Q: The target is a glucosaminidase from Bacteroidales: MEKGEFVKGYGGAARMAGELYGMNPVVILAQAAIESGWGESTLAVKYHNFFGITGYGVTNAYWHGGKTDLGSGGLLFRRYDTPEHSFLDFARLVFTAYPQAAAVSAYPAAYAQEIAYSRYISEVNGDNRAAYRKMLVSIARQIQLLISN

The starting design is a 74-residue minibinder: MSKKGKEFLKEAKEFFSENPSLTKEDYEEFEELYKGAKSEEGREQVKQAFEDIKKAPESEKSKILNKILAQLRG

Computed backbone of the complex, before any changes:
Amino acid sequence: MEKGEFVKGYGGAARMAGELYGMNPVVILAQAAIESGWGESTLAVKYHNFFGITGYGVTNAYWHGGKTDLGSGGLLFRRYDTPEHSFLDFARLVFTAYPQAAAVSAYPAAYAQEIAYSRYISEVNGDNRAAYRKMLVSIARQIQLLISN
Amino acid sequence: MSKKGKEFLKEAKEFFSENPSLTKEDYEEFEELYKGAKSEEGREQVKQAFEDIKKAPESEKSKILNKILAQLRG
Repeated sequence: MEKGEFVKGYGGAARMAGELYGMNPVVILAQAAIESGWGESTLAVKYHNFFGITGYGVTNAYWHGGKTDLGSGGLLFRRYDTPEHSFLDFARLVFTAYPQAAAVSAYPAAYAQEIAYSRYISEVNGDNRAAYRKMLVSIARQIQLLISN
Repeated sequence: MSKKGKEFLKEAKEFFSENPSLTKEDYEEFEELYKGAKSEEGREQVKQAFEDIKKAPESEKSKILNKILAQLRG
């Protein structure tokens, strides 16, 4: 999916989730792009999970208990009825578990700092907090330009 | 906390202590996640996550645990 098509196709879901949870839709959409490869991952295409949220936890208004292991026999991921549900579930997660990030989401660089240096990213697993922060800032900028055009 | 919940946490603590890729801090956060669950369904989901971590390759256990800890706090 081209980046412009991704922004046009899922901008509405990001705005809906952002309005409900008081978050900047630009950072929501940027994390969807990072986590789903601009909507091209199997998890996003087939199971509507744009954020890689795991298939554990209590059902809610957006997640009704569907799960997939992507054929691995291992870790479970959430299945959603629609992409919009995954955007809403992600915003709910950030609002409840990462309130310091949610509070500064109007400022993508501040949001990226809070997310990259939170429990959301684990360097024990080989992830790089500084690289994630830079990528989130860069992709949020790309998305802002695409929305402006 | 129920007798079954105490038995589960004892099993989990032992498992974490026997696995070099898992830290004491990891167990403490996992314990907090379990105790903070607001329903029996939520506690059962934490137990299911623990079973899946046990099945994972040793090199992946910490990665999977940390993703679960990042995402089940709501």

How does it sit?

A: Every structure and binding effect here is a computer prediction, not a measurement. The binder mainly uses helices 3 and 4. Its Gln48, Ala49, Asp52, Ile68 and Leu72 gather around Tyr56 in a target loop. Helix 4 also reaches target Thr54, Leu75 and Tyr98, while binder Glu29, on helix 2, forms a salt bridge with target Arg119.

Q: What does Q71S, on helix 4, do?

A: Predicted affinity rises, and this variant becomes the reference. Glutamine hydrogen-bonds to target Gly52 and Thr54 and touches Ile53 and Leu93. Serine keeps only the bonding to Thr54, suggesting that a small polar group serves this spot with less crowding.

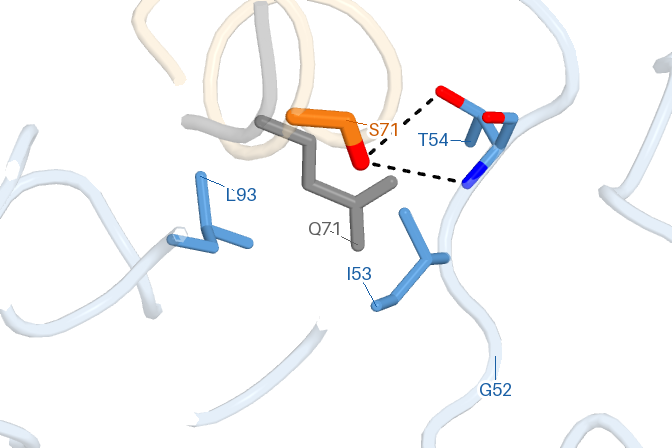
Q71S near target Gly52, Ile53, Thr54 and Leu93, with the old side chain gray, the new one orange and target residues blue. These views use one predicted model apiece and draw its polar contacts as dashes; the text goes by what most predictions agree on, which may be fewer bonds.

Q: And Q45K, on helix 3?

A: The predicted effect is strongly negative. Glutamine rests against target Gly57 and hydrogen-bonds to its backbone. With lysine the binder has no reliable placement, so contacts cannot explain the loss.

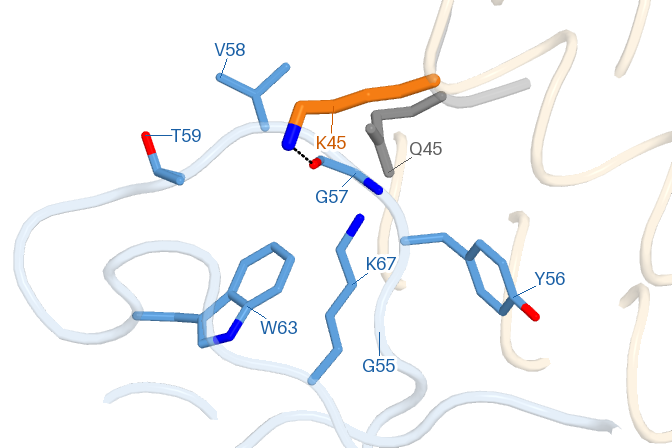
Q45K beside target Tyr56, Gly57, Val58 and Lys67.

Q: What about K67F, on helix 4?

A: Predicted affinity falls sharply. The binder's lysine lies against target Thr54, Leu75 and Phe77. A rigid ring may not fit where that flexible chain does, but the variant's modelled position is too uncertain to tell.

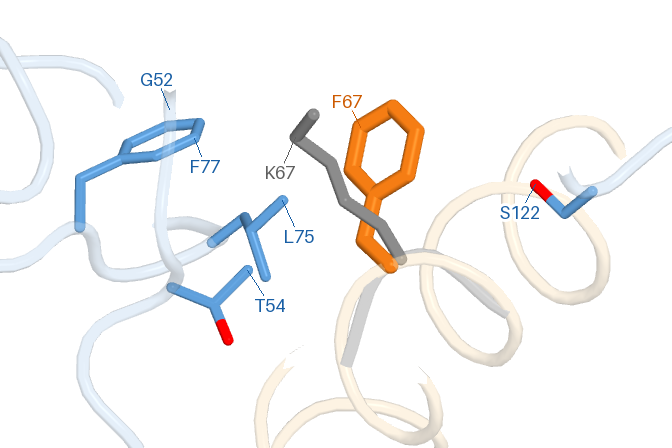
K67F, overlaid on the earlier design's pose, near target Thr54, Leu75 and Phe77.

Q: Back on helix 3, how does Q45S fare?

A: Predicted affinity rises greatly, and Ser45 joins Ser71 in the reference. Like glutamine, serine touches target Gly57 and bonds to its backbone. Elsewhere, binder Ser71 trades its bond to the target's Thr54 backbone for one to the Tyr56 backbone. The shorter side chain may let the helix settle closer to this loop.

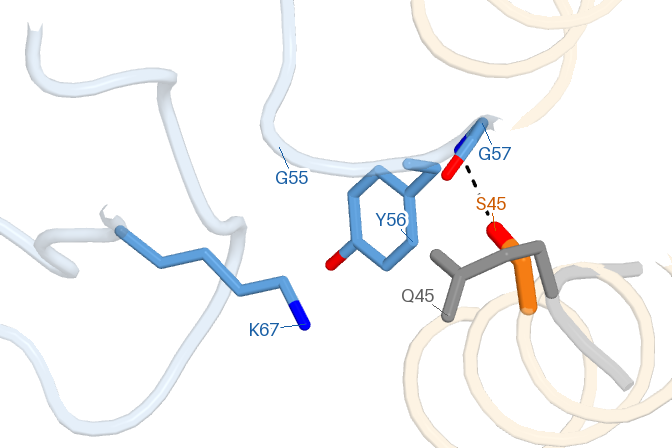
Q45S with target Gly55, Tyr56, Gly57 and Lys67.

Q: What follows from A70N, on helix 4?

A: The predicted effect is positive, and the mutation is carried forward. Alanine bonds to target Tyr98 only through its own backbone. Asparagine uses its side chain to hydrogen-bond to Tyr98 and the target's Tyr120 backbone, and it leans on Tyr120. That reach seems to outweigh the loss of links from binder Asp26 and Asn66 to target Arg119.

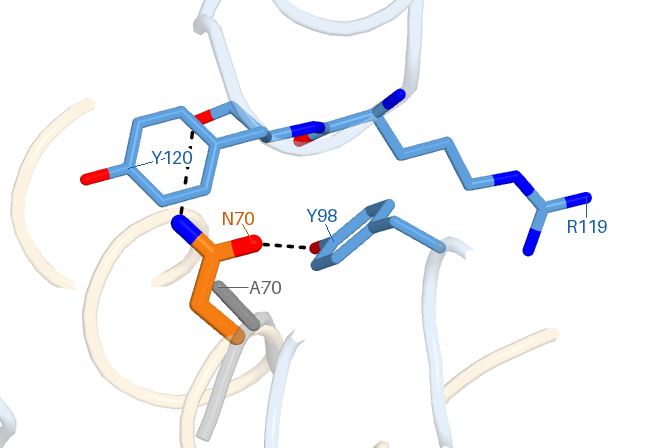
A70N among target Tyr98, Arg119 and Tyr120.

Q: And R73Y, at the end of that helix?

A: Predicted affinity falls steeply. Despite sitting near the like-charged target Arg119, arginine touches it and hydrogen-bonds to its backbone and to target Tyr98. Tyrosine merely grazes target Ala97. The lost contacts apparently matter more than any relief from repulsion.

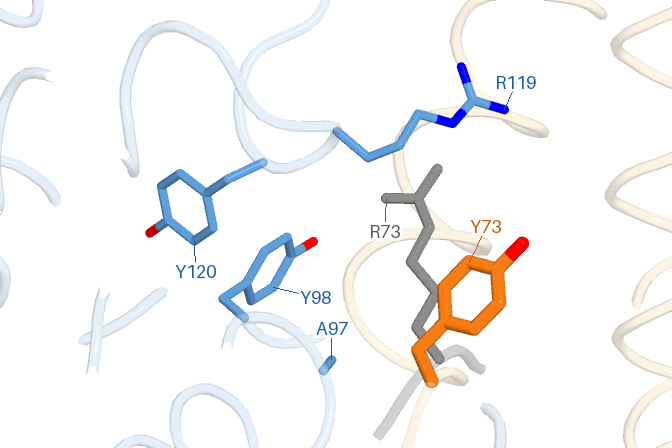
R73Y near target Ala97, Tyr98 and Arg119.

Q: How does S45I compare with the reference?

A: It has a large negative predicted effect. Isoleucine touches target Tyr56, Gly57 and Val58, but cannot make serine's hydrogen bond to the Gly57 backbone. Extra nonpolar contact looks like a poor substitute for a compact polar partner.

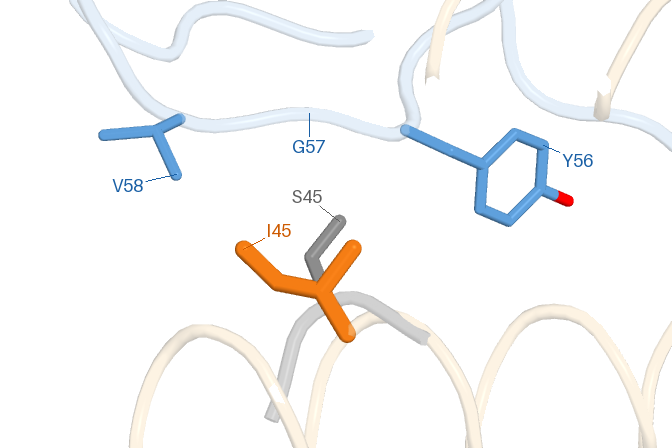
S45I against target Tyr56, Gly57 and Val58.

Q: What happens with L72H, on helix 4?

A: There is a large fall in predicted affinity. Leucine sits against target Tyr56. Histidine keeps that contact and adds a bond to the target's Gly57 backbone, but binder Asn70 and Ser71 lose their close fit with target Tyr120 and Thr54, respectively. Burying a polar ring here may be costly and may unsettle its neighbours.

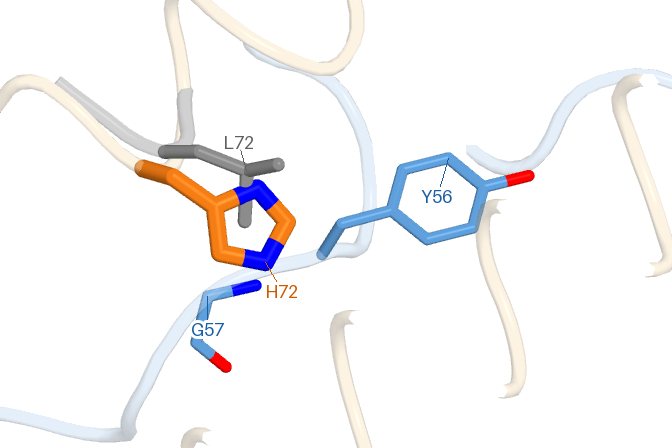
L72H beside target Tyr56 and Gly57.

Q: And S39D, in the loop before helix 3?

A: Predicted affinity falls. Serine and aspartate both only brush target Val58, so the contacts leave this result unexplained.

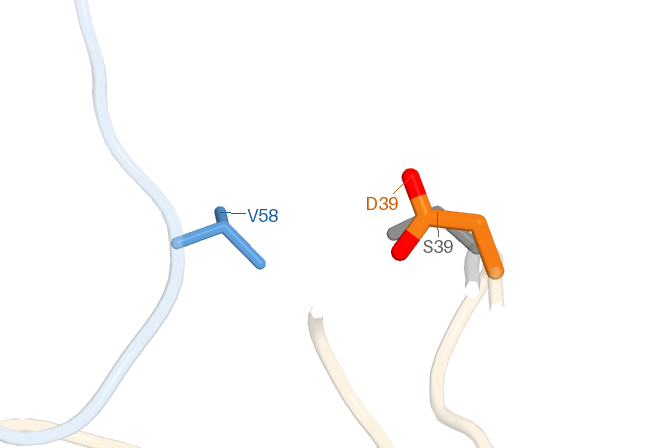
S39D near target Val58.

Q: What does S71G do?

A: Its predicted effect is negative. Serine's hydrogen bonds to the side chain and backbone of target Thr54 disappear, and glycine offers only a backbone bond to target Arg78. The missing hydroxyl is a likely cause, and glycine also tends to destabilize helices.

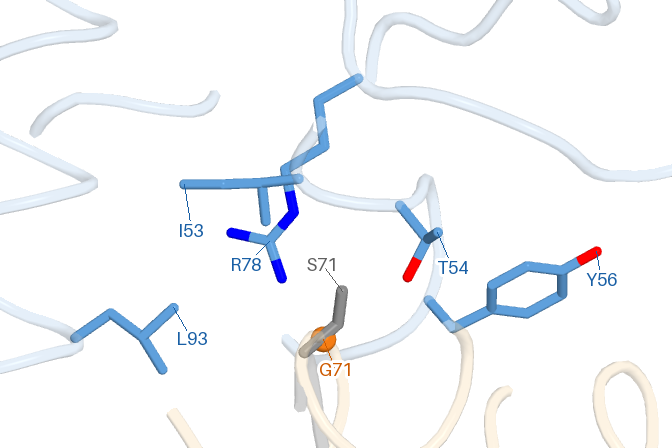
S71G with target Thr54, Tyr56 and Arg78.

Q: How about A49W, on helix 3?

A: Predicted affinity falls far below the reference. Both residues touch target Tyr56, but with tryptophan, binder Lys67 loses its backbone bond to target Thr54. The bulky ring probably disturbs a fit that alanine leaves room for.

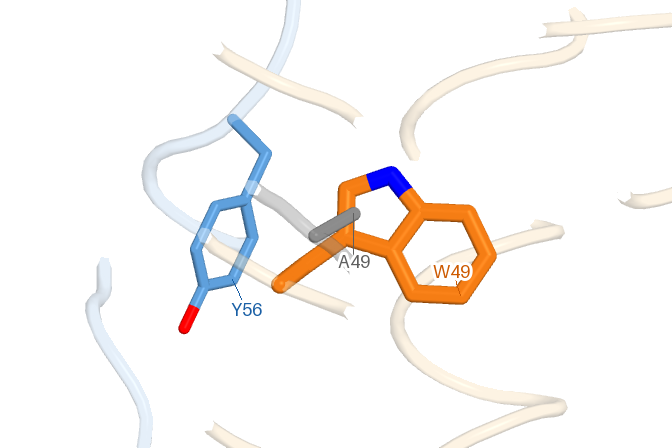
A49W next to target Tyr56.

Q: And I64Y, on helix 4?

A: Predicted affinity is about unchanged, so the reference keeps Ile64. Isoleucine contacts target Leu75. Tyrosine does too, while also bonding to its backbone and reaching target Gly74. The shared nonpolar contact may be what counts.

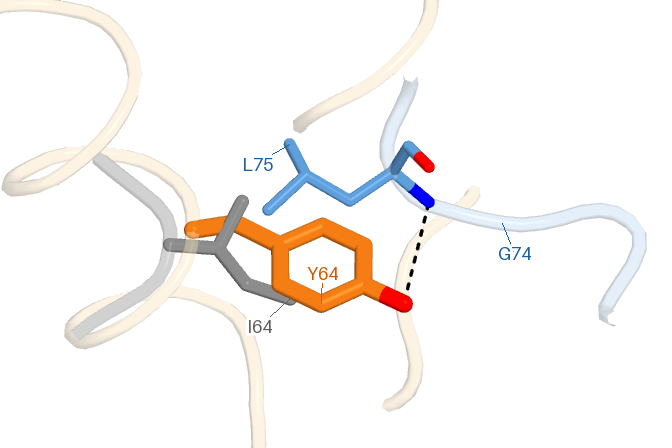
I64Y alongside target Gly74 and Leu75.

Q: What comes of S71I?

A: The predicted effect is heavily negative. Isoleucine meets target Ile53, Tyr56 and Leu93 but gives up the bonds to Thr54. Binder Asn70 and Arg73 also lose their side-chain bonds to target Tyr98. Together with glutamine and glycine, this suggests that the position needs both small size and hydrogen bonding.

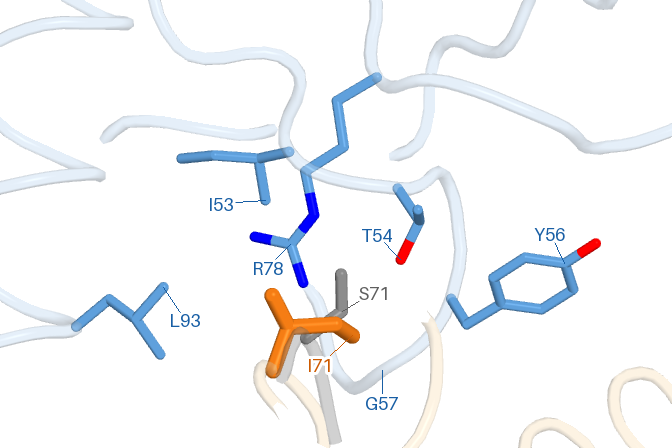
S71I among target Ile53, Thr54, Tyr56 and Leu93.

Q: What about E41Y, on helix 3?

A: The predicted effect is roughly neutral, and Glu41 stays. Glutamate touches target Val58 and hydrogen-bonds to Thr59, whereas tyrosine simply rests against both. Either those bonds add little or the ring's contact makes up for them.

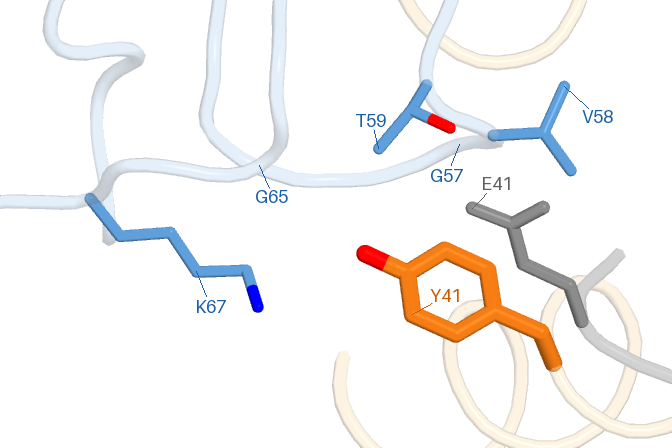
E41Y by target Val58 and Thr59.

Q: Returning to helix 4, what does N70F do?

A: Predicted affinity holds about level, so the reference stands. Phenylalanine gives up asparagine's hydrogen bonds and nestles among target Phe90, Leu93, Val94, Tyr98 and Tyr120. Hydrophobic contact appears to repay the polar loss without exceeding it.

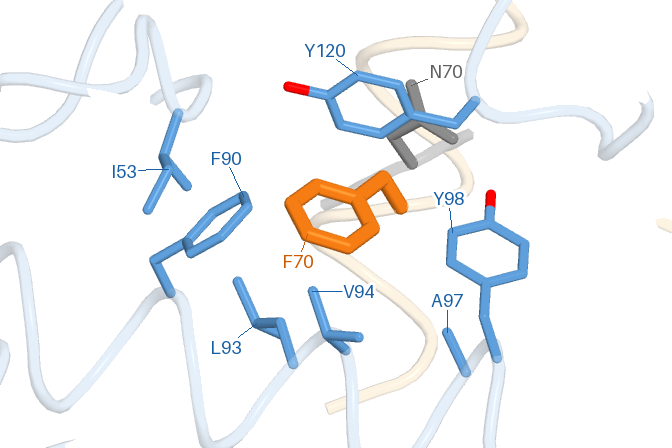
N70F amid target Phe90, Leu93, Val94, Tyr98 and Tyr120.

Q: And N70R?

A: Predicted affinity hardly moves, and Asn70 is retained. Arginine keeps asparagine's contacts with target Tyr120, bonds to Tyr98 through its own backbone instead, and adds a salt bridge to target Glu35. Asparagine, phenylalanine and arginine all reach Tyr120 while alanine does not, which may explain why they fare alike.

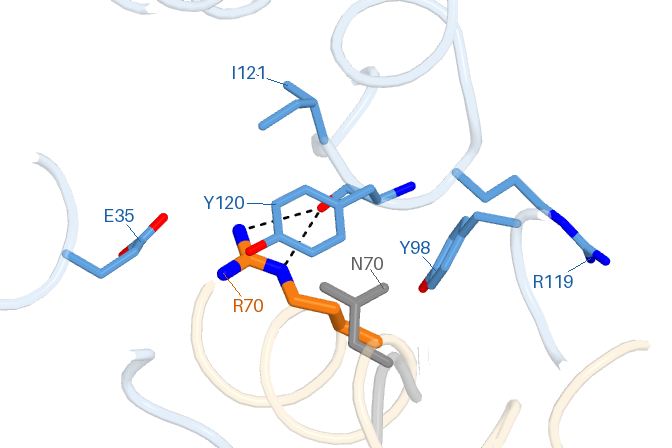
N70R with target Glu35, Tyr98 and Tyr120.

Q: Which design comes out best overall?

A: The one carrying Q45S, A70N and Q71S. Its predicted affinity is far above the start, and its interface is modelled with confidence.

Its sequence is: MSKKGKEFLKEAKEFFSENPSLTKEDYEEFEELYKGAKSEEGRESVKQAFEDIKKAPESEKSKILNKILNSLRG

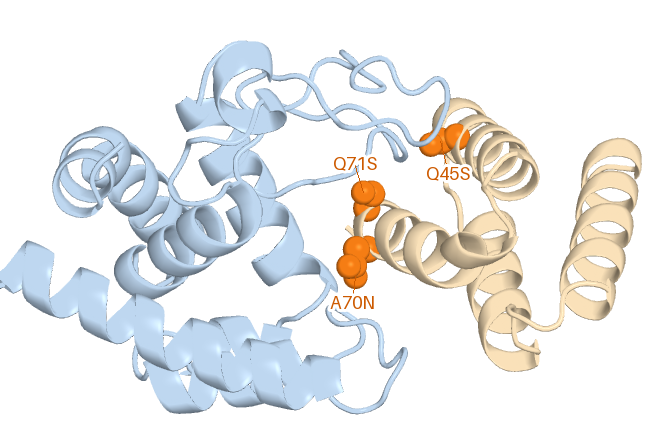
The final complex, with the target pale blue, the binder pale orange and the side chains from Q45S, A70N and Q71S as orange spheres.

Q: So what does this target want from a binder?

A: The predictions favor a close fit around the target loop from Thr54 to Gly57. Binder positions 45 and 71 do best with small hydrogen-bonding side chains, serine in both cases. Target Tyr56 is best met by a small residue at binder position 49 and a nonpolar one at 72. Binder Asp52 and Ile68 also contact it, though neither is varied here.

Toward target Tyr98, Arg119 and Tyr120, the predictions favor arginine at binder position 73 and a side chain at 70 long enough to reach Tyr120, whether polar, aromatic or positively charged. Binder positions 41 and 64 accept tyrosine without predicted gain.

The changes to avoid in the binder are lysine or isoleucine at 45, isoleucine or glycine at 71, aspartate at 39, and the rings tried at 49, 67, 72 and 73. Around the target's Tyr56 loop, the size and polarity of a side chain seem to matter more than how many residues it touches.